Reading edits to a minibinder against a homing endonuclease domain

How does a small protein hold on to a surface that is partly oily and partly charged? This site is built mostly from strands, with aromatic and aliphatic side chains lying among arginines, lysines and aspartates. Covering a nonpolar group frees it from water, but covering a charge carries a cost unless it is offered a partner. The target is a bacterial DOD-type homing endonuclease domain-containing protein, and the binder is an 84-residue minibinder that lays its first helix across the site.

Target sequence: MPELKYNENFAYVAGVALGDGNLSNPNGRAVRLRVTCDNKYPKLIDRIKKSIKVLLPENQVSLVGRKRNCTDVSCYSNKWEKLLGWRADGGSKYKQKVSIPGWIKIKKIYKIACLKGLIETDGSVYIDRGYEMVIFKTIIPGLAKDVFELIKSLGFQPHIYKLKGNYDLEHNFNRKPSYHVRISKRVREFLDLLQIKKN

Starting binder: HLSEDELDNLLFRLWLEYEQLKEYLKRFHPGYGDREIARRFYRKYYHSPEFRYLRRRFGLRWYYEMLRHPPRGFGDRRHFFDHQ

Predicted starting complex, target first:
Amino acid sequence: MPELKYNENFAYVAGVALGDGNLSNPNGRAVRLRVTCDNKYPKLIDRIKKSIKVLLPENQVSLVGRKRNCTDVSCYSNKWEKLLGWRADGGSKYKQKVSIPGWIKIKKIYKIACLKGLIETDGSVYIDRGYEMVIFKTIIPGLAKDVFELIKSLGFQPHIYKLKGNYDLEHNFNRKPSYHVRISKRVREFLDLLQIKKN
Amino acid sequence: HLSEDELDNLLFRLWLEYEQLKEYLKRFHPGYGDREIARRFYRKYYHSPEFRYLRRRFGLRWYYEMLRHPPRGFGDRRHFFDHQ
Repeated sequence: MPELKYNENFAYVAGVALGDGNLSNPNGRAVRLRVTCDNKYPKLIDRIKKSIKVLLPENQVSLVGRKRNCTDVSCYSNKWEKLLGWRADGGSKYKQKVSIPGWIKIKKIYKIACLKGLIETDGSVYIDRGYEMVIFKTIIPGLAKDVFELIKSLGFQPHIYKLKGNYDLEHNFNRKPSYHVRISKRVREFLDLLQIKKN
Repeated sequence: HLSEDELDNLLFRLWLEYEQLKEYLKRFHPGYGDREIARRFYRKYYHSPEFRYLRRRFGLRWYYEMLRHPPRGFGDRRHFFDHQ
């Protein structure tokens, strides 16, 4: 019997995973979600840990120190692929063309929670007197479109900017095209709606 | 004449290009300081149609502000564009 209950916390965790999450199967036996967070945002790290624990209360959620300045929030569960909709062994989120699950797109409260998770992990927030915008960057075209449409459906005016990719022969470095979803109007109202504090 | 939204779009696109170049240079040339990065961006984009349009119409104050901060909204841009 599936025990999936769609709720705001699940939508938030889905957004976090789509943003900075990685699924892998490092021991060949269990799937791991790993969310890499900058140490300068300790409240965000704690919020992510608690939100995952609420979603999977019988599983351990660990904080794993990385090299300088990062912490991984790590949780093993073989439910992750069903919960999130992509595979641990299918390559990167880019290769798998991950997108926002359809059930999130149905209700306003799910859209809000998912966008909060995406923007708190993979967004850039610029807020001060006379200067305001939010940018969500991804290399995944379908995810950029989904984020754009969610923001628009909430009554805001987003824009998408595509930066072309290139290949750097000197460093053997292939830069994929990237997509930047930007809000520059009613930014404080948007941040208040999503209850975003990037701390 | 570009509208306020079109000018905001143009400045934001140039800022994205600058940030992308900065990210690349810091990754592959970590010894470059902000001055060297700005000089390389200037050389790369000086002749672009967008940069030339802004320079000819508004001088370079907008450019020096862009190097320090992400672009501001254009609601009160008169201090960047002295000849409007």

All structures and binding outcomes here are computed, not measured. Each round edits the running best, which is at first the starting binder, and edits carry forward only if the variant scores above it. Target residues are always identified as such, and all others belong to the binder.

Round 1. F12, on the first helix, rests against the target's M133, I135, Y161 and R182. What happens when F12D exchanges its ring for a short acid?

Prediction: The variant scores far below the running best, and F12 stays. No reliable bound arrangement emerges, so there are no new contacts to inspect. The likely cost is twofold: a large nonpolar contact is lost, and a charge faces a mostly oily patch.

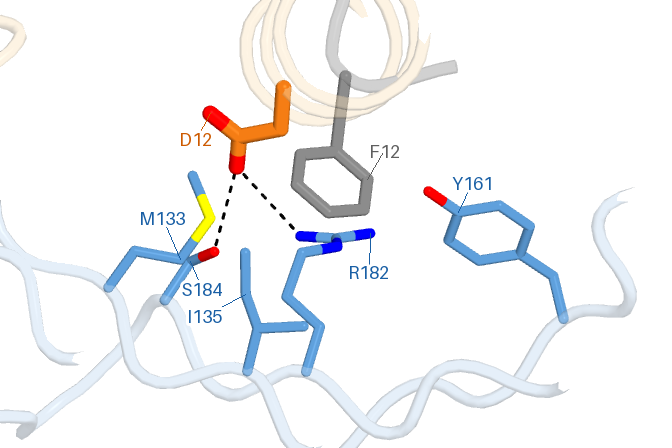
F12D is shown with the old side chain in gray, the new one in orange, and target residues M133, I135, Y161, R182 and S184 in blue. In every panel, a dashed line is a polar contact in that particular model; the text goes by what most predictions agree on, which may be fewer bonds.

Round 2. Further along the helix, Q20 lies against the target's L163 and R175. How does an aspartate fare here, in Q20D?

Prediction: The edit is predicted to be tolerated, without a gain that would carry it forward. The binder shifts, and D20 keeps touching the target's L163 while forming a salt bridge with its R175. That pairing may only repay the cost of drawing the charges out of water.

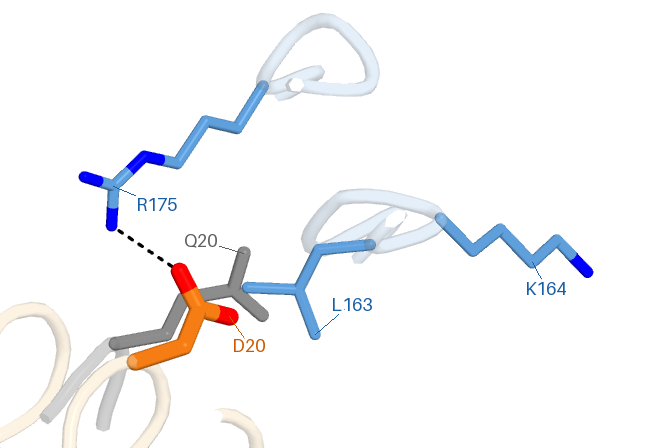
Q20D is shown beside target residues L163, K164 and R175.

Round 3. F28 meets two target rings, H171 and F173. What does adding a hydroxyl through F28Y do?

Prediction: It scores below the running best and is dropped. In the shifted complex, Y28 touches the target's F173 but no longer its H171, and R27 loses contact with that same F173. The hydroxyl may be hard to accommodate without moving this end of the helix.

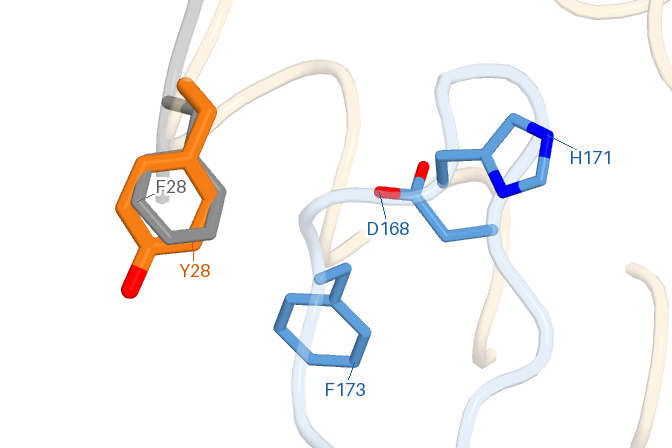
F28Y is shown with target residues D168, H171 and F173.

Round 4. N9 leans on the target's Y161 and hydrogen-bonds to it. What follows when N9H replaces the amide with a ring?

Prediction: N9H is predicted to be advantageous and enters the running best. H9 preserves both interactions with the target's Y161 and also reaches its H159. Histidine probably suits the spot because it hydrogen-bonds as asparagine does while offering a broader face for packing.

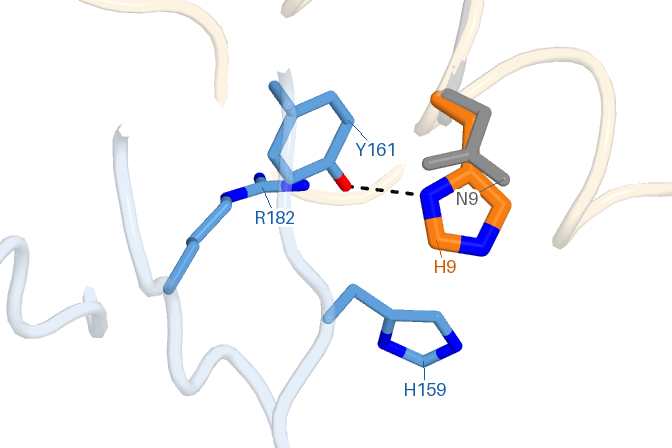
N9H is shown near target residues H159, Y161 and R182.

Round 5. Q20 touches the target's L163 and R175. In a binder loop, P70 has no steady partner, while R72 rests on the target's Y131, close to the like charge of its R129. What do Q20V, P70D and R72K do together?

Prediction: The set scores about level with the running best and is not kept. V20 retains both neighbours, D70 pairs with the target's R129, and K72 makes no lasting contact. As the binder shifts, it gains some packing elsewhere but loses that of H9 on the target's Y161. Gains and losses may cancel.

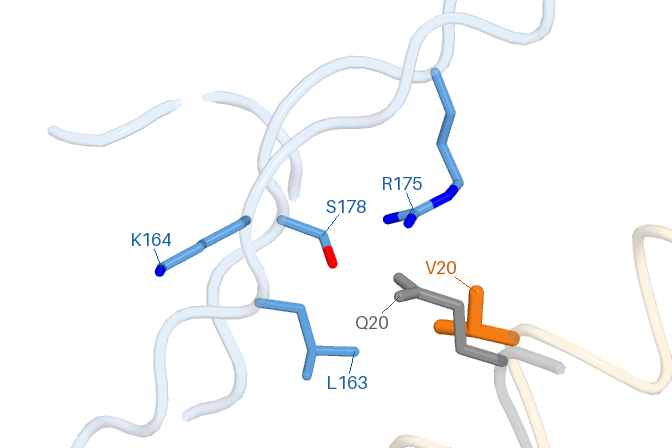
Q20V is shown among target residues L163, K164, R175 and S178.

Round 6. F12 covers the target's M133, I135, Y161 and R182, R13 hydrogen-bonds to the target backbone at K162, and R27 touches the target's F173. How does the combination F12V, R13M and R27M compare?

Prediction: It is predicted to be damaging, so none of it is retained. V12 misses the target's M133 and I135, M13 settles against the target's Y161 and L163, and M27 has no steady partner. D5 and H9 also lose interactions. Valine seems too small to replace the ring, though the blame cannot be assigned to one edit.

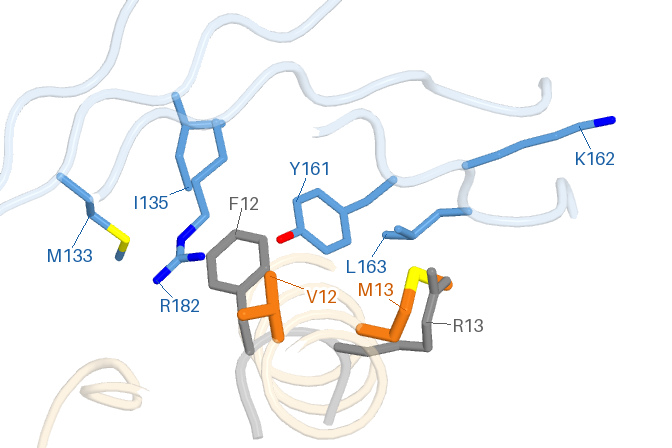
F12V and R13M are shown with target residues M133, I135, Y161, K162, L163 and R182.

Round 7. H69 sits in a loop, with no consistent target contact. What comes of making it nonpolar with H69M?

Prediction: The edit is predicted to be tolerated, leaving the running best as it is. The binder shifts and M69 reaches the target's Y131, but a contact between a flexible side chain and a ring may be worth little here.

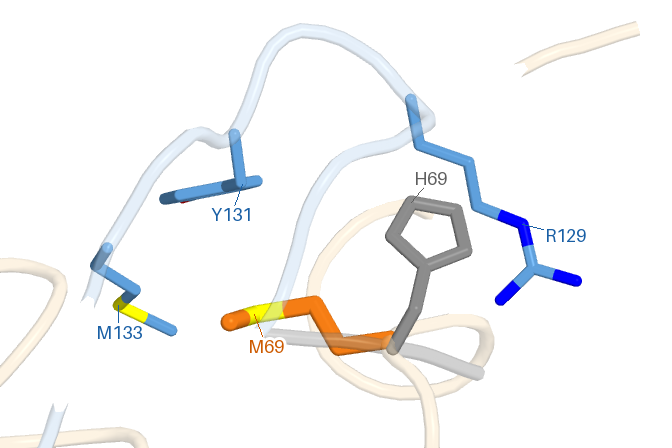
H69M is shown beside target residues R129, Y131 and M133.

Round 8. Q20 still lies against the target's L163 and R175. What if Q20E adds a charge while keeping the length?

Prediction: This variant scores about the same as the running best and is set aside. E20 touches the target's L163 and forms salt bridges with its K137 and R175. As with aspartate, the attraction probably just offsets the lost hydration.

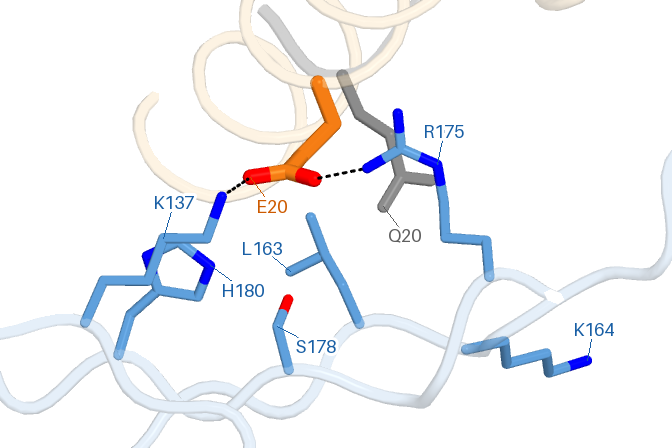
Q20E is shown with target residues including K137, L163 and R175.

Round 9. Near the start of the first helix, D8 forms a salt bridge with the target's R182. What is the effect of a neutral side chain, in D8T?

Prediction: D8T scores below the running best, so the aspartate remains. T8 finds no stable partner, and although the shifted binder picks up contacts elsewhere, D5 loses its salt bridge to the target's K185 and R27 leaves the target's F173. The charge pair at D8 appears to help position the whole helix.

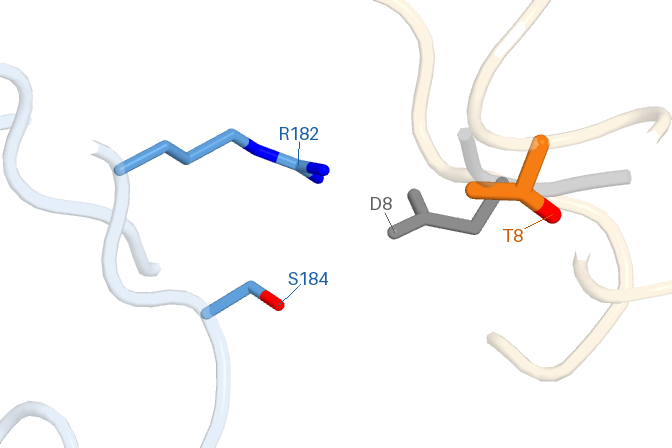
D8T is shown next to target residues R182 and S184.

Round 10. D8 pairs with the target's R182, Q20 touches the target's L163 and R175, and R72 lies by the target's Y131 and R129. Where do D8A, Q20I and R72H leave the design?

Prediction: They are predicted to be severely damaging and are discarded. The binder cannot be placed with confidence. Losing the acid at position 8 plausibly contributes, given D8T, but no contacts are available to explain why this drop is larger.

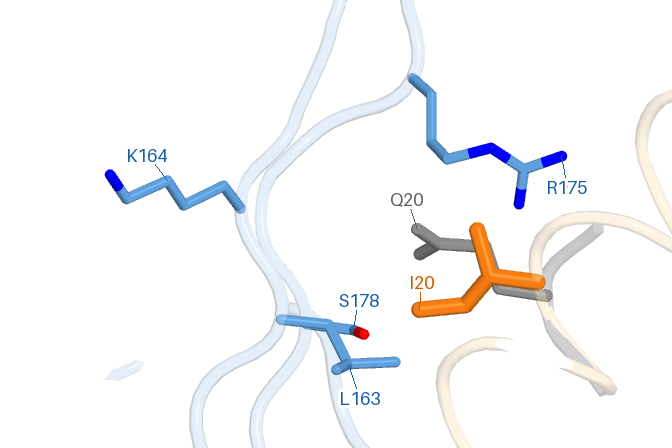
Q20I is shown with the variant laid onto the earlier design's pose, near target residues L163, K164, R175 and S178.

Round 11. R13 hydrogen-bonds to the target backbone at K162, E17 touches the target's L163, and the loop residue G73 has no regular partner. What results from R13Y, E17L and G73S?

Prediction: The trio scores above the running best, and all three edits carry forward. Y13 lies against the target's Y161 and L163, while L17 only grazes the latter. S73 and the backbone of G75 hydrogen-bond to the target's D128, F74 meets the target's M133, and Q20 bonds to the target backbone at K164. The benefit may come from packing along the helix, a second foothold around the loop, or both.

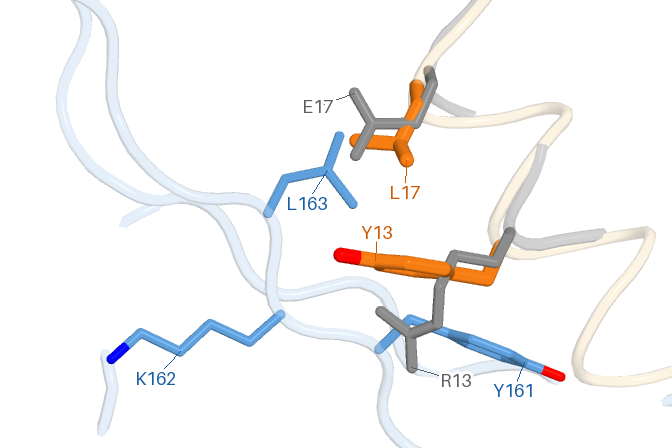
R13Y and E17L are shown with target residues Y161, K162 and L163.

Round 12. In the fifth helix, R78 rests on the target's Y131, near the positive charge of its R182. Does removing the binder's charge with R78M matter?

Prediction: R78M is predicted to be tolerated, with no advantage, and is not adopted. M78 maintains the contact with the target's Y131, and the repulsion it removes was presumably mild.

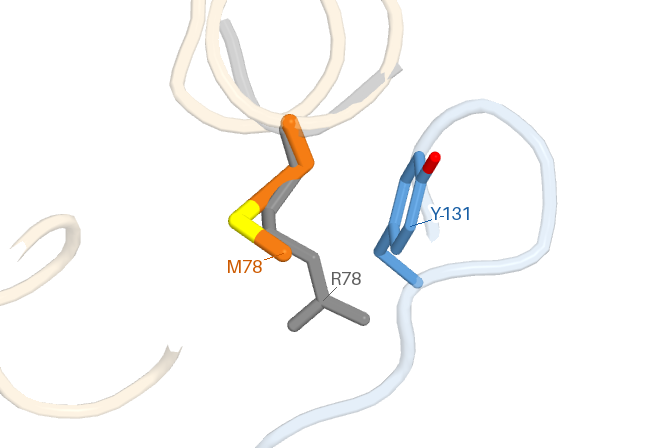
R78M is shown beside target residue Y131.

Round 13. F74, also in the fifth helix, sits against the target's M133. How does the design respond to the small, polar side chain of F74S?

Prediction: The edit is predicted to be damaging, and F74 is retained. S74 merely brushes the target's G130. The binder moves and makes other contacts, but loses the bond from S73 to the target's D128, along with polar interactions at Q20 and E23. The ring probably steadies its neighbours as well as covering methionine.

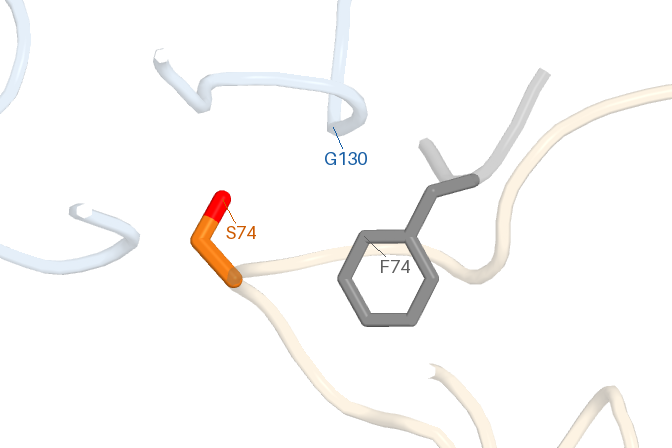
F74S is shown near target residue G130, with the old binder laid onto the new pose.

Round 14. D8 and E23 form salt bridges with the target's R182 and R175, respectively. Y24 hydrogen-bonds to the target's D168 and H171 and lies against its D168 and F173. What should we expect from D8K, E23D and Y24F?

Prediction: Together they score below the running best and go no further. Neither K8 nor D23 holds a partner, and D5 again parts from the target's K185. F24 packs among the target's D168, H171, F173 and R175, but lacks the hydroxyl for hydrogen bonding. Each edit removes a polar interaction, so any could contribute, although only position 8 has been tested alone.

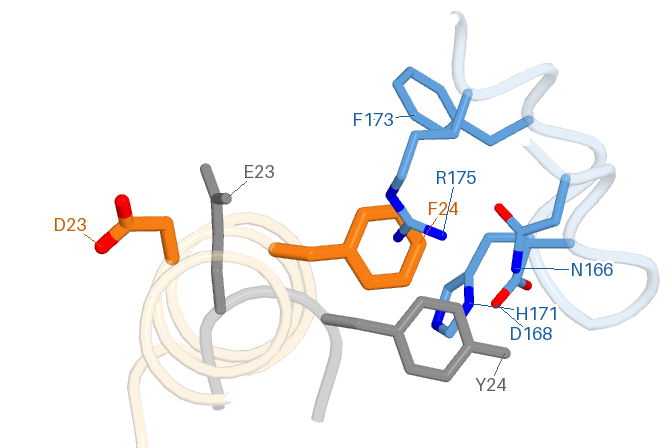
Y24F and E23D are shown with target residues N166, D168, H171, F173 and R175.

Round 15. F12 spans the target's M133, I135, Y161 and R182, Y13 meets the target's Y161 and L163, and R27 touches the target's F173. What do F12T, Y13F and R27F bring?

Prediction: The variant scores below the running best, which stands. The binder adopts a different placement. T12 hydrogen-bonds to the target's R182 but no longer reaches its M133 and I135, F13 keeps the tyrosine's neighbours, and F27 makes no persistent contact. Loss of the ring at position 12 is a likely cause, though it is not isolated here.

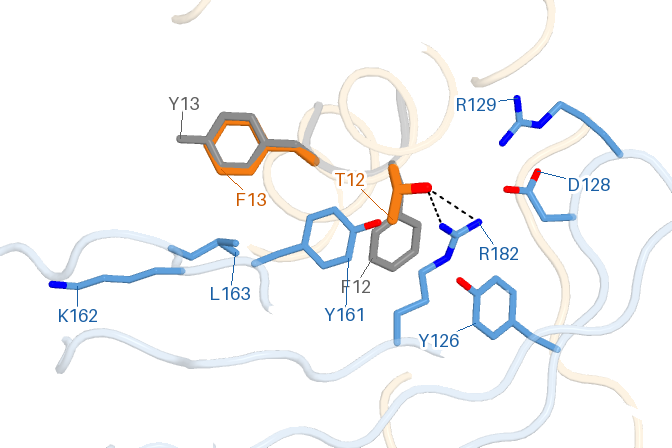
F12T and Y13F are shown with target residues including Y161, L163 and R182.

Round 16. F51 lies in the third helix and has no steady contact with the target. What does shrinking it through F51V do?

Prediction: F51V is predicted to be advantageous and joins the running best. V51 has no steady target contact either, so the contacts do not explain the result. An effect on how the binder's own helices fit together is possible.

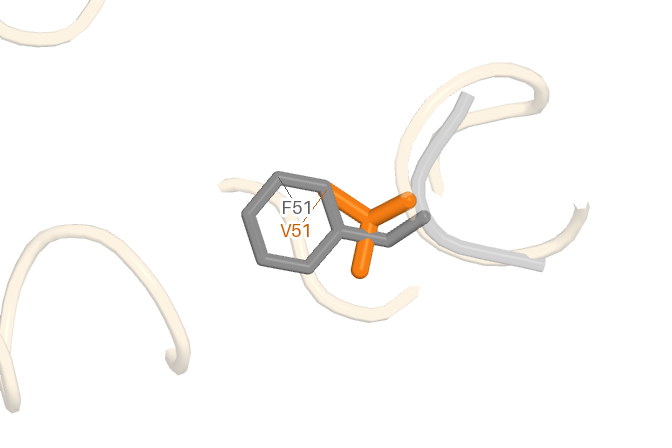
F51V is shown with no target residue close enough to be drawn.

The best design overall carries N9H, R13Y, E17L, F51V and G73S. It scores far above the start, and its interface is predicted with confidence.

Final binder: HLSEDELDHLLFYLWLLYEQLKEYLKRFHPGYGDREIARRFYRKYYHSPEVRYLRRRFGLRWYYEMLRHPPRSFGDRRHFFDHQ

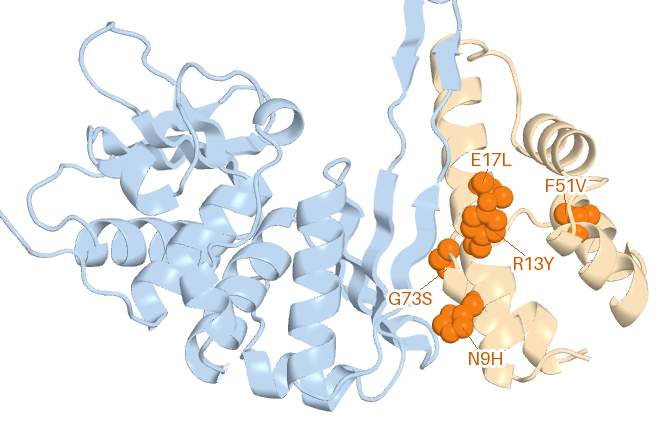
The whole final complex is shown with the target in pale blue, the binder in pale orange, and the side chains that differ from the start as orange spheres.

What, then, does this target want from a binder? The predictions favor a helix with a large nonpolar ring at position 12, covering the target's M133, I135, Y161 and R182. Beside it, Y13, L16 and L17 pack around the target's Y161 and L163, and histidine at position 9 combines packing with a hydrogen bond. At one end, the acids D8 and D5 pair with the target's R182 and K185. At the other, E23 meets the target's R175, while Y24, R27 and F28 gather around its F173. The predictions also favor a second foothold, with a hydrogen-bonding side chain at position 73 facing the target's D128 and a phenylalanine at 74 on its M133.

They disfavor small or charged replacements for F12, loss of the acid at position 8, a hydroxyl on F28 and a small polar residue at 74. Positions 20, 69 and 78 accept some variety without predicted benefit, so an added contact or salt bridge is not enough reason to keep an edit.